# Side-chain replacements in a minibinder against a DjlA N-terminal domain

The target was a domain from a Hyphomicrobiales protein annotated as containing the N-terminal domain of the co-chaperone DjlA.

Target sequence: MFDQLRRLLSDFTGEGEHDAFAVDDWRVAAAAMLVSLIGADGVATEREKTVLHDVLKARFSLDEAETADLMEAARRREADSIDLYGFTSVLKRSLDAEGRAGVVEMMWEIVFADGAAHELEDSIVWRAADLLGVSDRERVELKRRIAARVRPAGVEQV

Starting 86-residue minibinder: MKTVEEIKREIAEIIRERFRDYPIEISVDEVEEDGEEYLRFYLDEPRANIGMQIYLRPNGDYEMARRIINWHYREFVRYIRRLEAQ

This is the structural model for those sequences.
Amino acid sequence: MFDQLRRLLSDFTGEGEHDAFAVDDWRVAAAAMLVSLIGADGVATEREKTVLHDVLKARFSLDEAETADLMEAARRREADSIDLYGFTSVLKRSLDAEGRAGVVEMMWEIVFADGAAHELEDSIVWRAADLLGVSDRERVELKRRIAARVRPAGVEQV
Amino acid sequence: MKTVEEIKREIAEIIRERFRDYPIEISVDEVEEDGEEYLRFYLDEPRANIGMQIYLRPNGDYEMARRIINWHYREFVRYIRRLEAQ
Repeated sequence: MFDQLRRLLSDFTGEGEHDAFAVDDWRVAAAAMLVSLIGADGVATEREKTVLHDVLKARFSLDEAETADLMEAARRREADSIDLYGFTSVLKRSLDAEGRAGVVEMMWEIVFADGAAHELEDSIVWRAADLLGVSDRERVELKRRIAARVRPAGVEQV
Repeated sequence: MKTVEEIKREIAEIIRERFRDYPIEISVDEVEEDGEEYLRFYLDEPRANIGMQIYLRPNGDYEMARRIINWHYREFVRYIRRLEAQ
């Protein structure tokens, strides 16, 4: 009896297995912002997708299956037309200042995946940092640190 | 060579046209950050307590400016629609 009810509720939600991550999980909001960032100019590179996967896995201490689930949840939230205010509101409720700076750091890691920041991506990260309450000084320091780490030679610098 | 004041006016017109359906007040200042020059456009809707900032380089690349402004416009519209759905 109880098993039949649970299966009915699962079928009603439209999925045979639940996502590991709740819709309002702050990790989903962070990942969705990163998905939105790599898609901002219409085409995400394979390097950017790989960096996104690796950053999420390392930063959230996930195994491969959990990382895949998080990435799928993030893609779904981004596709549902959730706005940057919505994502940053979740992050501000859930994270202290250090955690919010960590999200901005992840954004720069994605931006510099190909070795150089583009003006559109710069504008997006600036807006996100502002909404997250990350100071201009800290945003710039994070940008410099990530840029120096990714491109030691053979690519134009800031 | 275009002046910074000419660039401010042109970008403000692009913003005003894109946001024409909303009562947005536009102002701009110049920001220097890490040796780079930026224009910071403030878009405010005073009665709804909605404000946003758009950062653009004063380089006269209006095609890039339109892409940036359009991205921020889409985010703004998504936000407004979400508020209206509550």

The site was largely helical, with nonpolar and aromatic target residues such as Leu120, Ile124 and Trp126 among charged ones such as Asp83, Glu119 and Arg139. The binder faced it with a β-sheet, adjoining loops and its second helix. All structures and binding outcomes described here came from computation, and none from experiment. Each variant was built on the best design so far and compared with it.

## Tyr55Phe/Ile68His

Tyr55Phe/Ile68His greatly reduced predicted binding. In the binder's third strand, Tyr55 had hydrogen-bonded to target Ser123 and Trp126, while Ile68 in the second helix lay against target Glu119, Leu120 and Ser123. The variant could not be placed reliably, leaving the lost hydroxyl and the polar imidazole both possible causes.

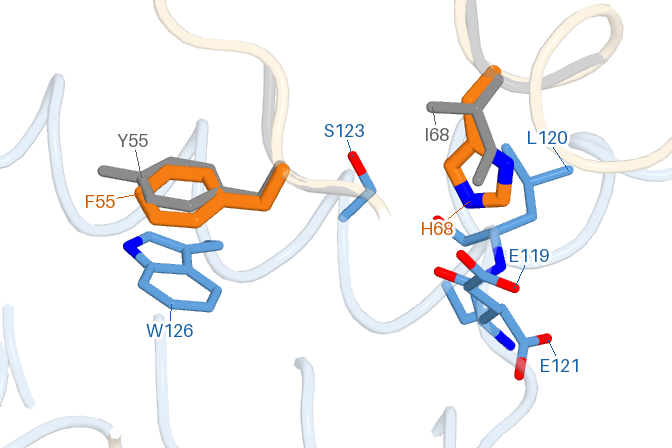
Tyr55Phe/Ile68His overlaid on the earlier pose near target Glu119, Leu120, Ser123 and Trp126, with old side chains gray, new ones orange and target residues blue. These views use one predicted model apiece and draw its polar contacts as dashes; the text follows the consensus of the predictions, so the two can differ.

## Arg57Asp/Ile68Met

Arg57Asp/Ile68Met was computed to be strongly unfavorable. The binder's loop residue Arg57 had touched target Glu119, which an aspartate might repel, and methionine replaced a branched side chain with a flexible one. No dependable pose emerged, and the effects could not be separated.

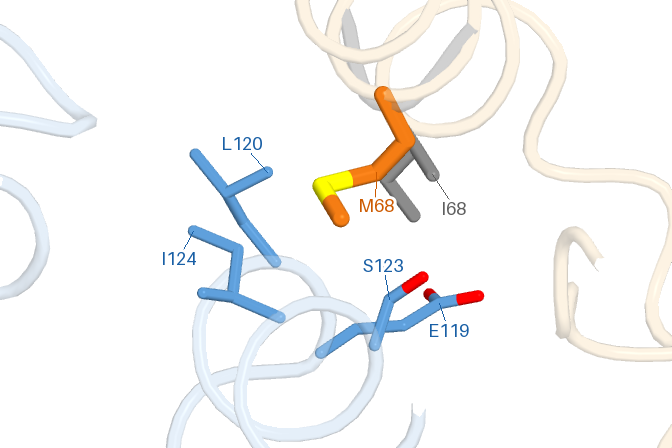
Ile68Met overlaid on the earlier pose, with target Glu119, Leu120, Ser123 and Ile124.

## Arg57Lys

With Arg57Lys, predicted binding was essentially unchanged. Lysine retained both the backbone hydrogen bond and the packing with target Glu119, suggesting that either long, basic side chain could serve. Arginine was kept.

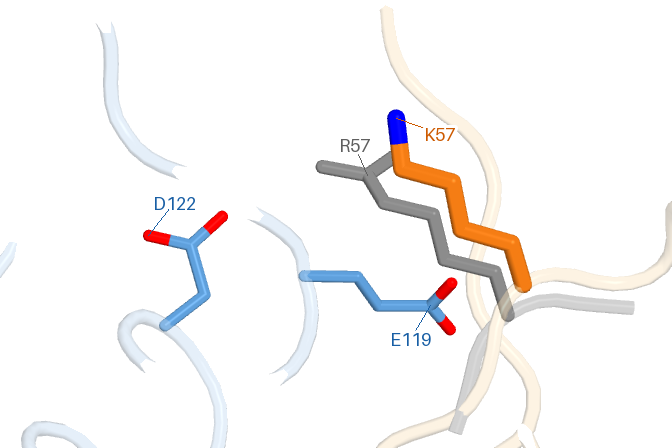
Arg57Lys with target Glu119 and Asp122.

## Tyr55Asn

Tyr55Asn left predicted binding about the same. Asparagine still touched target Trp126 but lost the hydrogen bonds to it and to Ser123. The tyrosine thus appeared dispensable, which pointed toward Ile68His in the earlier pair, although phenylalanine was not tested alone.

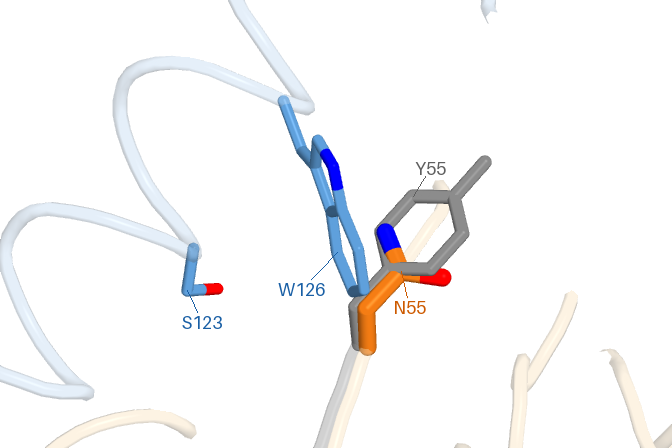
Tyr55Asn with target Ser123 and Trp126.

## Met52Ile

Met52Ile was computed to be neutral. Both side chains, in the binder's third strand, only grazed target Tyr85 and Arg127. Contacts shifted elsewhere, with binder Ile50 reaching Tyr85, but brought no net benefit.

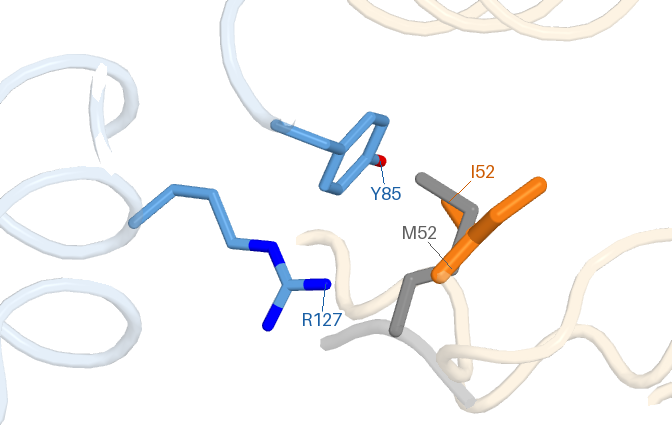
Met52Ile with target Tyr85 and Arg127.

## Glu36Arg

Predicted binding was little changed by Glu36Arg. The glutamate in the binder's second strand had no stable partner on the target, and arginine came near target Lys143. These like charges were apparently tolerated at the periphery.

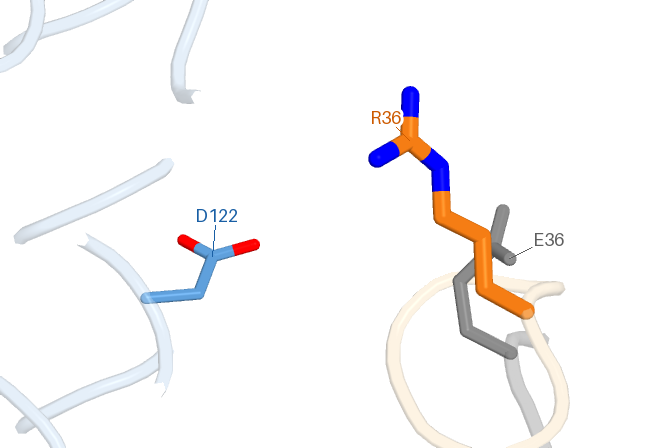
Glu36Arg with target Asp122.

## Pro58Leu

Pro58Leu improved predicted binding and was carried forward. Neither residue in this binder loop made lasting contact with the target. Binder Ile50 gained packing against target Tyr85, but had done so without benefit in Met52Ile, so the contacts did not explain the result. Removing proline may have relaxed the loop.

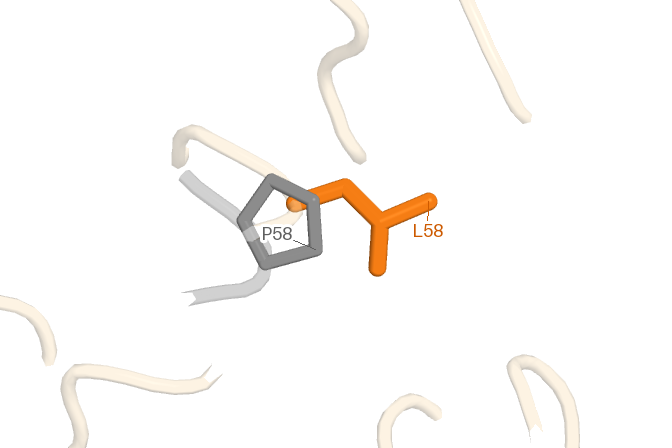
Pro58Leu, with no target residue near enough to be drawn.

## Tyr38Phe

Tyr38Phe made no appreciable difference to predicted binding. The ring in the binder's second strand stayed against target Trp126 but lost its hydrogen bond to target Asp122. A new salt bridge between binder Arg40 and target Asp136 may have compensated.

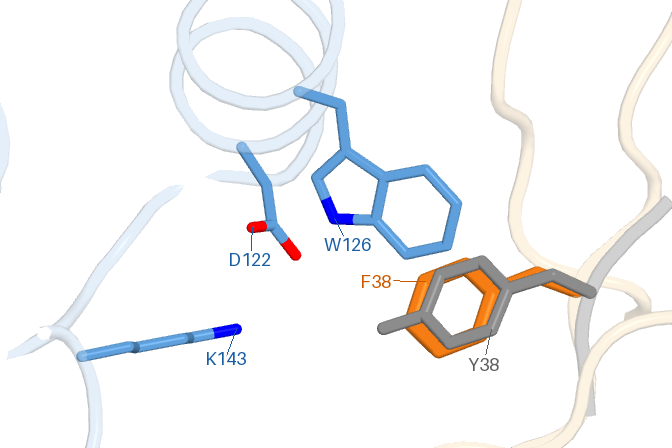
Tyr38Phe with target Asp122, Trp126 and Lys143.

## Met64Glu

Predicted binding was sharply reduced by Met64Glu. Methionine in the binder's second helix had rested against target Glu119, and glutamate kept that contact while bringing two negative charges together. Repulsion, with the cost of partly burying a carboxylate, was the likely cause.

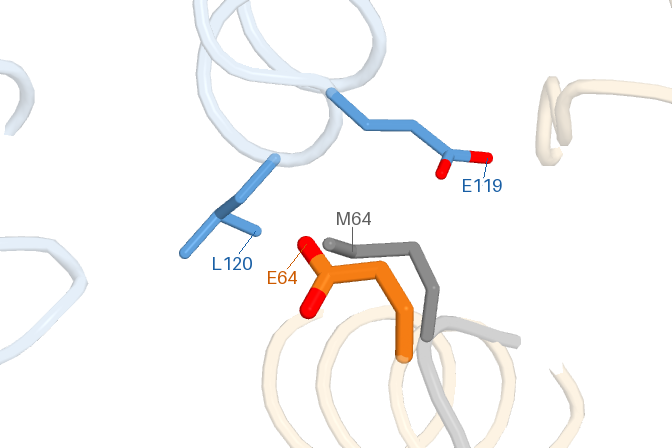
Met64Glu with target Glu119 and Leu120.

## Val31Ala/Arg82Phe

Val31Ala/Arg82Phe was computed to be highly unfavorable. In the binder's first strand, alanine lost valine's contact with target Trp126. Late in the second helix, phenylalanine gave up arginine's salt bridge to target Asp83 and found no new partner. Either loss could have been responsible.

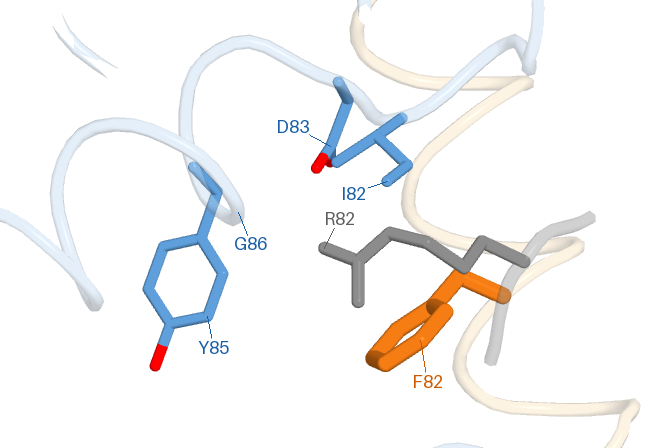
Arg82Phe with target Ile82, Asp83, Tyr85 and Gly86.

## Met52Lys/Trp71Met

Met52Lys/Trp71Met markedly reduced predicted binding. Binder Trp71, in the second helix, had covered a hydrophobic patch of target Ala40, Leu84, Leu120 and Ile124, which methionine might fill poorly. Lysine, meanwhile, put a positive charge where Met52 had brushed target Arg127. With the pose uncertain, neither explanation could be singled out.

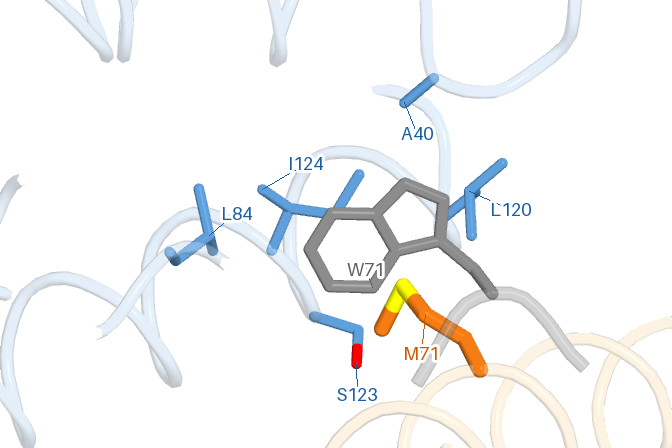
Trp71Met with target Ala40, Leu84, Leu120, Ser123 and Ile124.

## Glu75Asp

Predicted binding was improved by Glu75Asp, which joined Pro58Leu in the best design so far. Aspartate in the binder's second helix preserved glutamate's hydrogen bond to the backbone of target Leu84 and added close contact with Asp83 and Leu84. The shorter side chain probably allowed a snugger fit, and binder Met52 also settled against target Arg127.

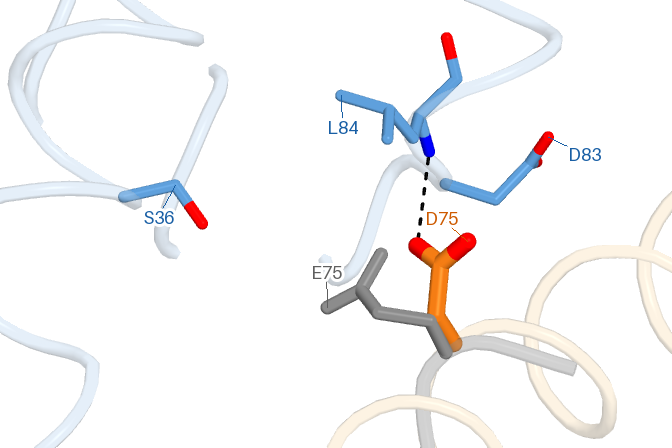
Glu75Asp with target Ser36, Asp83 and Leu84.

## Glu33Lys/Gln53Glu

Glu33Lys/Gln53Glu reduced predicted binding. In the binder's first strand, Glu33 had paired with target Arg139 and touched Val140, whereas lysine paired with target Asp122 instead. In the third strand, Gln53 had been at the fringe of target Arg127 and Asp130, and glutamate placed a like charge near the latter. Either the exchanged salt bridge or this repulsion may have been costly.

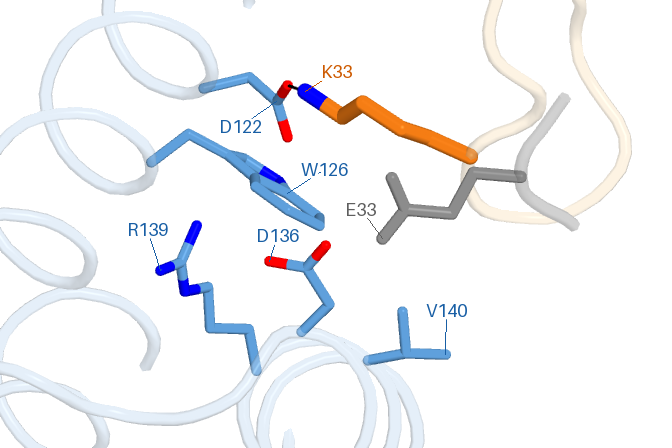
Glu33Lys with target Asp122, Trp126, Asp136, Arg139 and Val140.

## Ile54Leu/Leu56Ala

Ile54Leu/Leu56Ala was computed to be favorable, and both replacements were retained. Leu54 in the binder's third strand gained a marginal contact with target Glu119, while Ala56 in the following loop lost one. Binder Arg40 took over from Glu33 and Tyr38 against target Trp126, and binder Asp34 met target Val140. The benefit may therefore have come indirectly, from a reseated sheet.

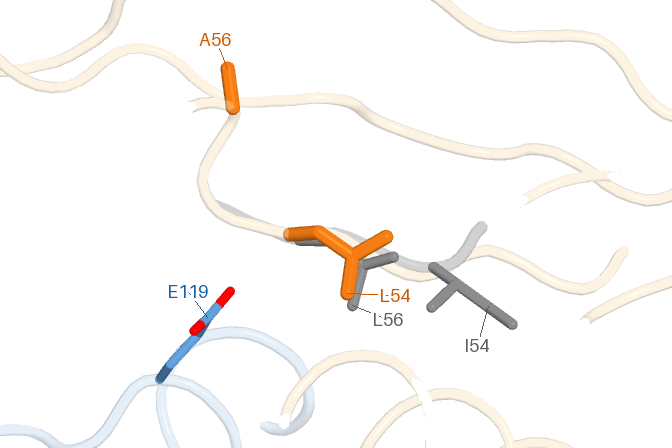
Ile54Leu/Leu56Ala near target Glu119, with the old binder overlaid on the new pose.

## Gln53Leu/Arg67Asn

Predicted binding held roughly steady with Gln53Leu/Arg67Asn. Binder Gln53 by now lay against target Ser123 and Trp126, with a backbone hydrogen bond to Ser123, and leucine preserved all of this. Asparagine in the second helix lost the salt bridge to target Asp41, which thus seemed dispensable unless other changes offset its loss.

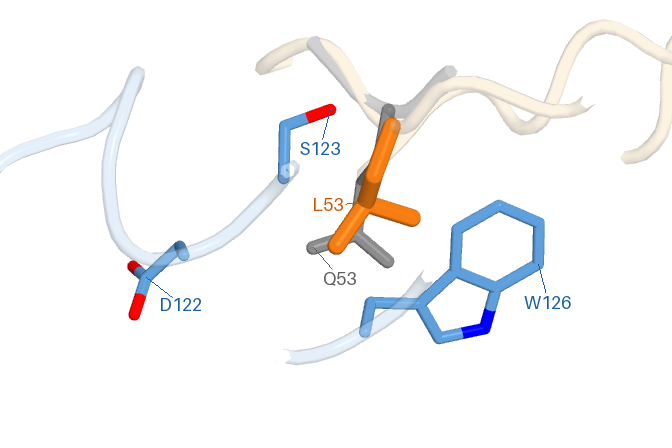
Gln53Leu with target Asp122, Ser123 and Trp126.

## Leu54Ile/Asn59Asp

Leu54Ile/Asn59Asp left predicted binding essentially unchanged. The restored isoleucine skimmed target Glu119 as leucine had, and binder loop position 59 remained without steady contact. Leucine therefore seemed unnecessary for the earlier gain, hinting at a role for Leu56Ala, though that replacement was never isolated.

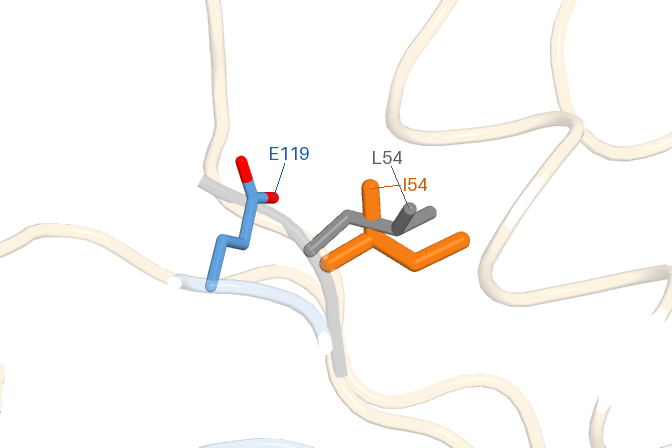
Leu54Ile with target Glu119.

## Ile68Gln

Ile68Gln alone greatly reduced predicted binding. Glutamine kept the binder's contacts with target Glu119 and Leu120 and added Ser123, while Arg40 and Asp34 in the binder lost their packing on the target. A polar amide probably suited the surface of Leu120 poorly. Since the variant containing methionine had also fared badly, isoleucine's branched shape may have mattered too.

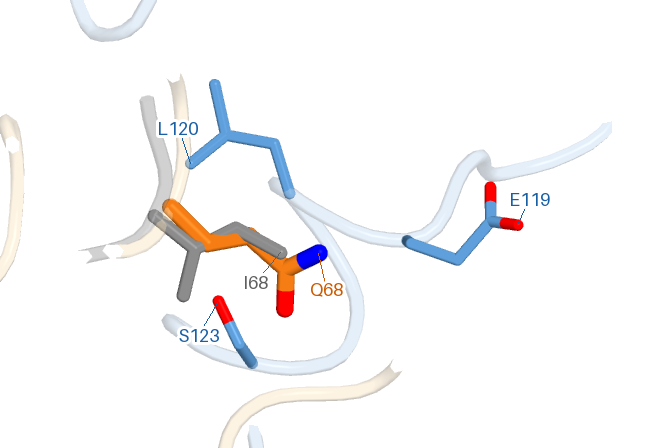
Ile68Gln with target Glu119, Leu120 and Ser123.

## Trp71Tyr

Trp71Tyr was computed to be about neutral and was not adopted. Tyrosine in the binder covered the same target Ala40, Leu84, Leu120 and Ile124, and added a hydrogen bond to target Ser36. Taken with the methionine-containing variant, this suggested a preference for a broad aromatic ring.

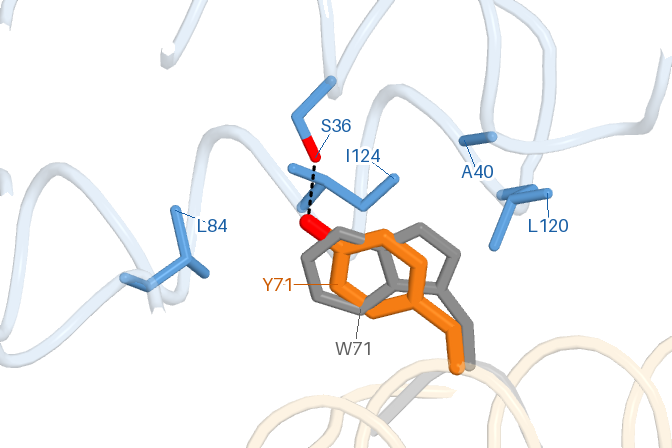
Trp71Tyr with target Ser36, Ala40, Leu84, Leu120 and Ile124.

## The final design and the preferences of the site

The best design overall carried Ile54Leu/Leu56Ala/Pro58Leu/Glu75Asp. Its predicted binding was greatly improved over the start, and its interface was modelled with confidence.

Final sequence: MKTVEEIKREIAEIIRERFRDYPIEISVDEVEEDGEEYLRFYLDEPRANIGMQLYARLNGDYEMARRIINWHYRDFVRYIRRLEAQ

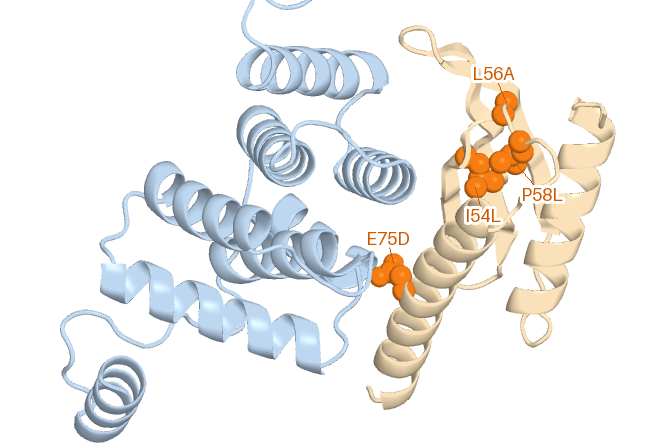
The final complex, with the target pale blue, the binder pale orange and side chains differing from the start as orange spheres.

The binder's second helix carried the core of the modelled interface. There the predictions favored isoleucine at 68 against target Leu120, tryptophan or tyrosine at 71 over the hydrophobic patch, and uncharged methionine at 64 beside target Glu119. At 75 they favored aspartate over glutamate for meeting the backbone of target Leu84. Binder His72 bonded to target Ser123 and binder Tyr79 lay against Asp83 and Tyr85, but neither was varied.

Around this core, the predictions favored keeping binder Glu33 opposite target Arg139 and binder Arg82 opposite target Asp83, although both were altered only in paired replacements. Binder Arg40, Tyr42 and Gln53 covered target Trp126, and positions 38 and 55 tolerated losing their hydroxyls. Leu58 and the Leu54/Ala56 pair were favored despite little direct contact, possibly for shaping the sheet and loop.

The clearest features to avoid, according to the predictions, were a negative charge at binder position 64 and a polar side chain at 68. Evidence from paired replacements also argued, less firmly, against losing the ring at 71 or placing acids at 53 and 57, near the target's own carboxylates.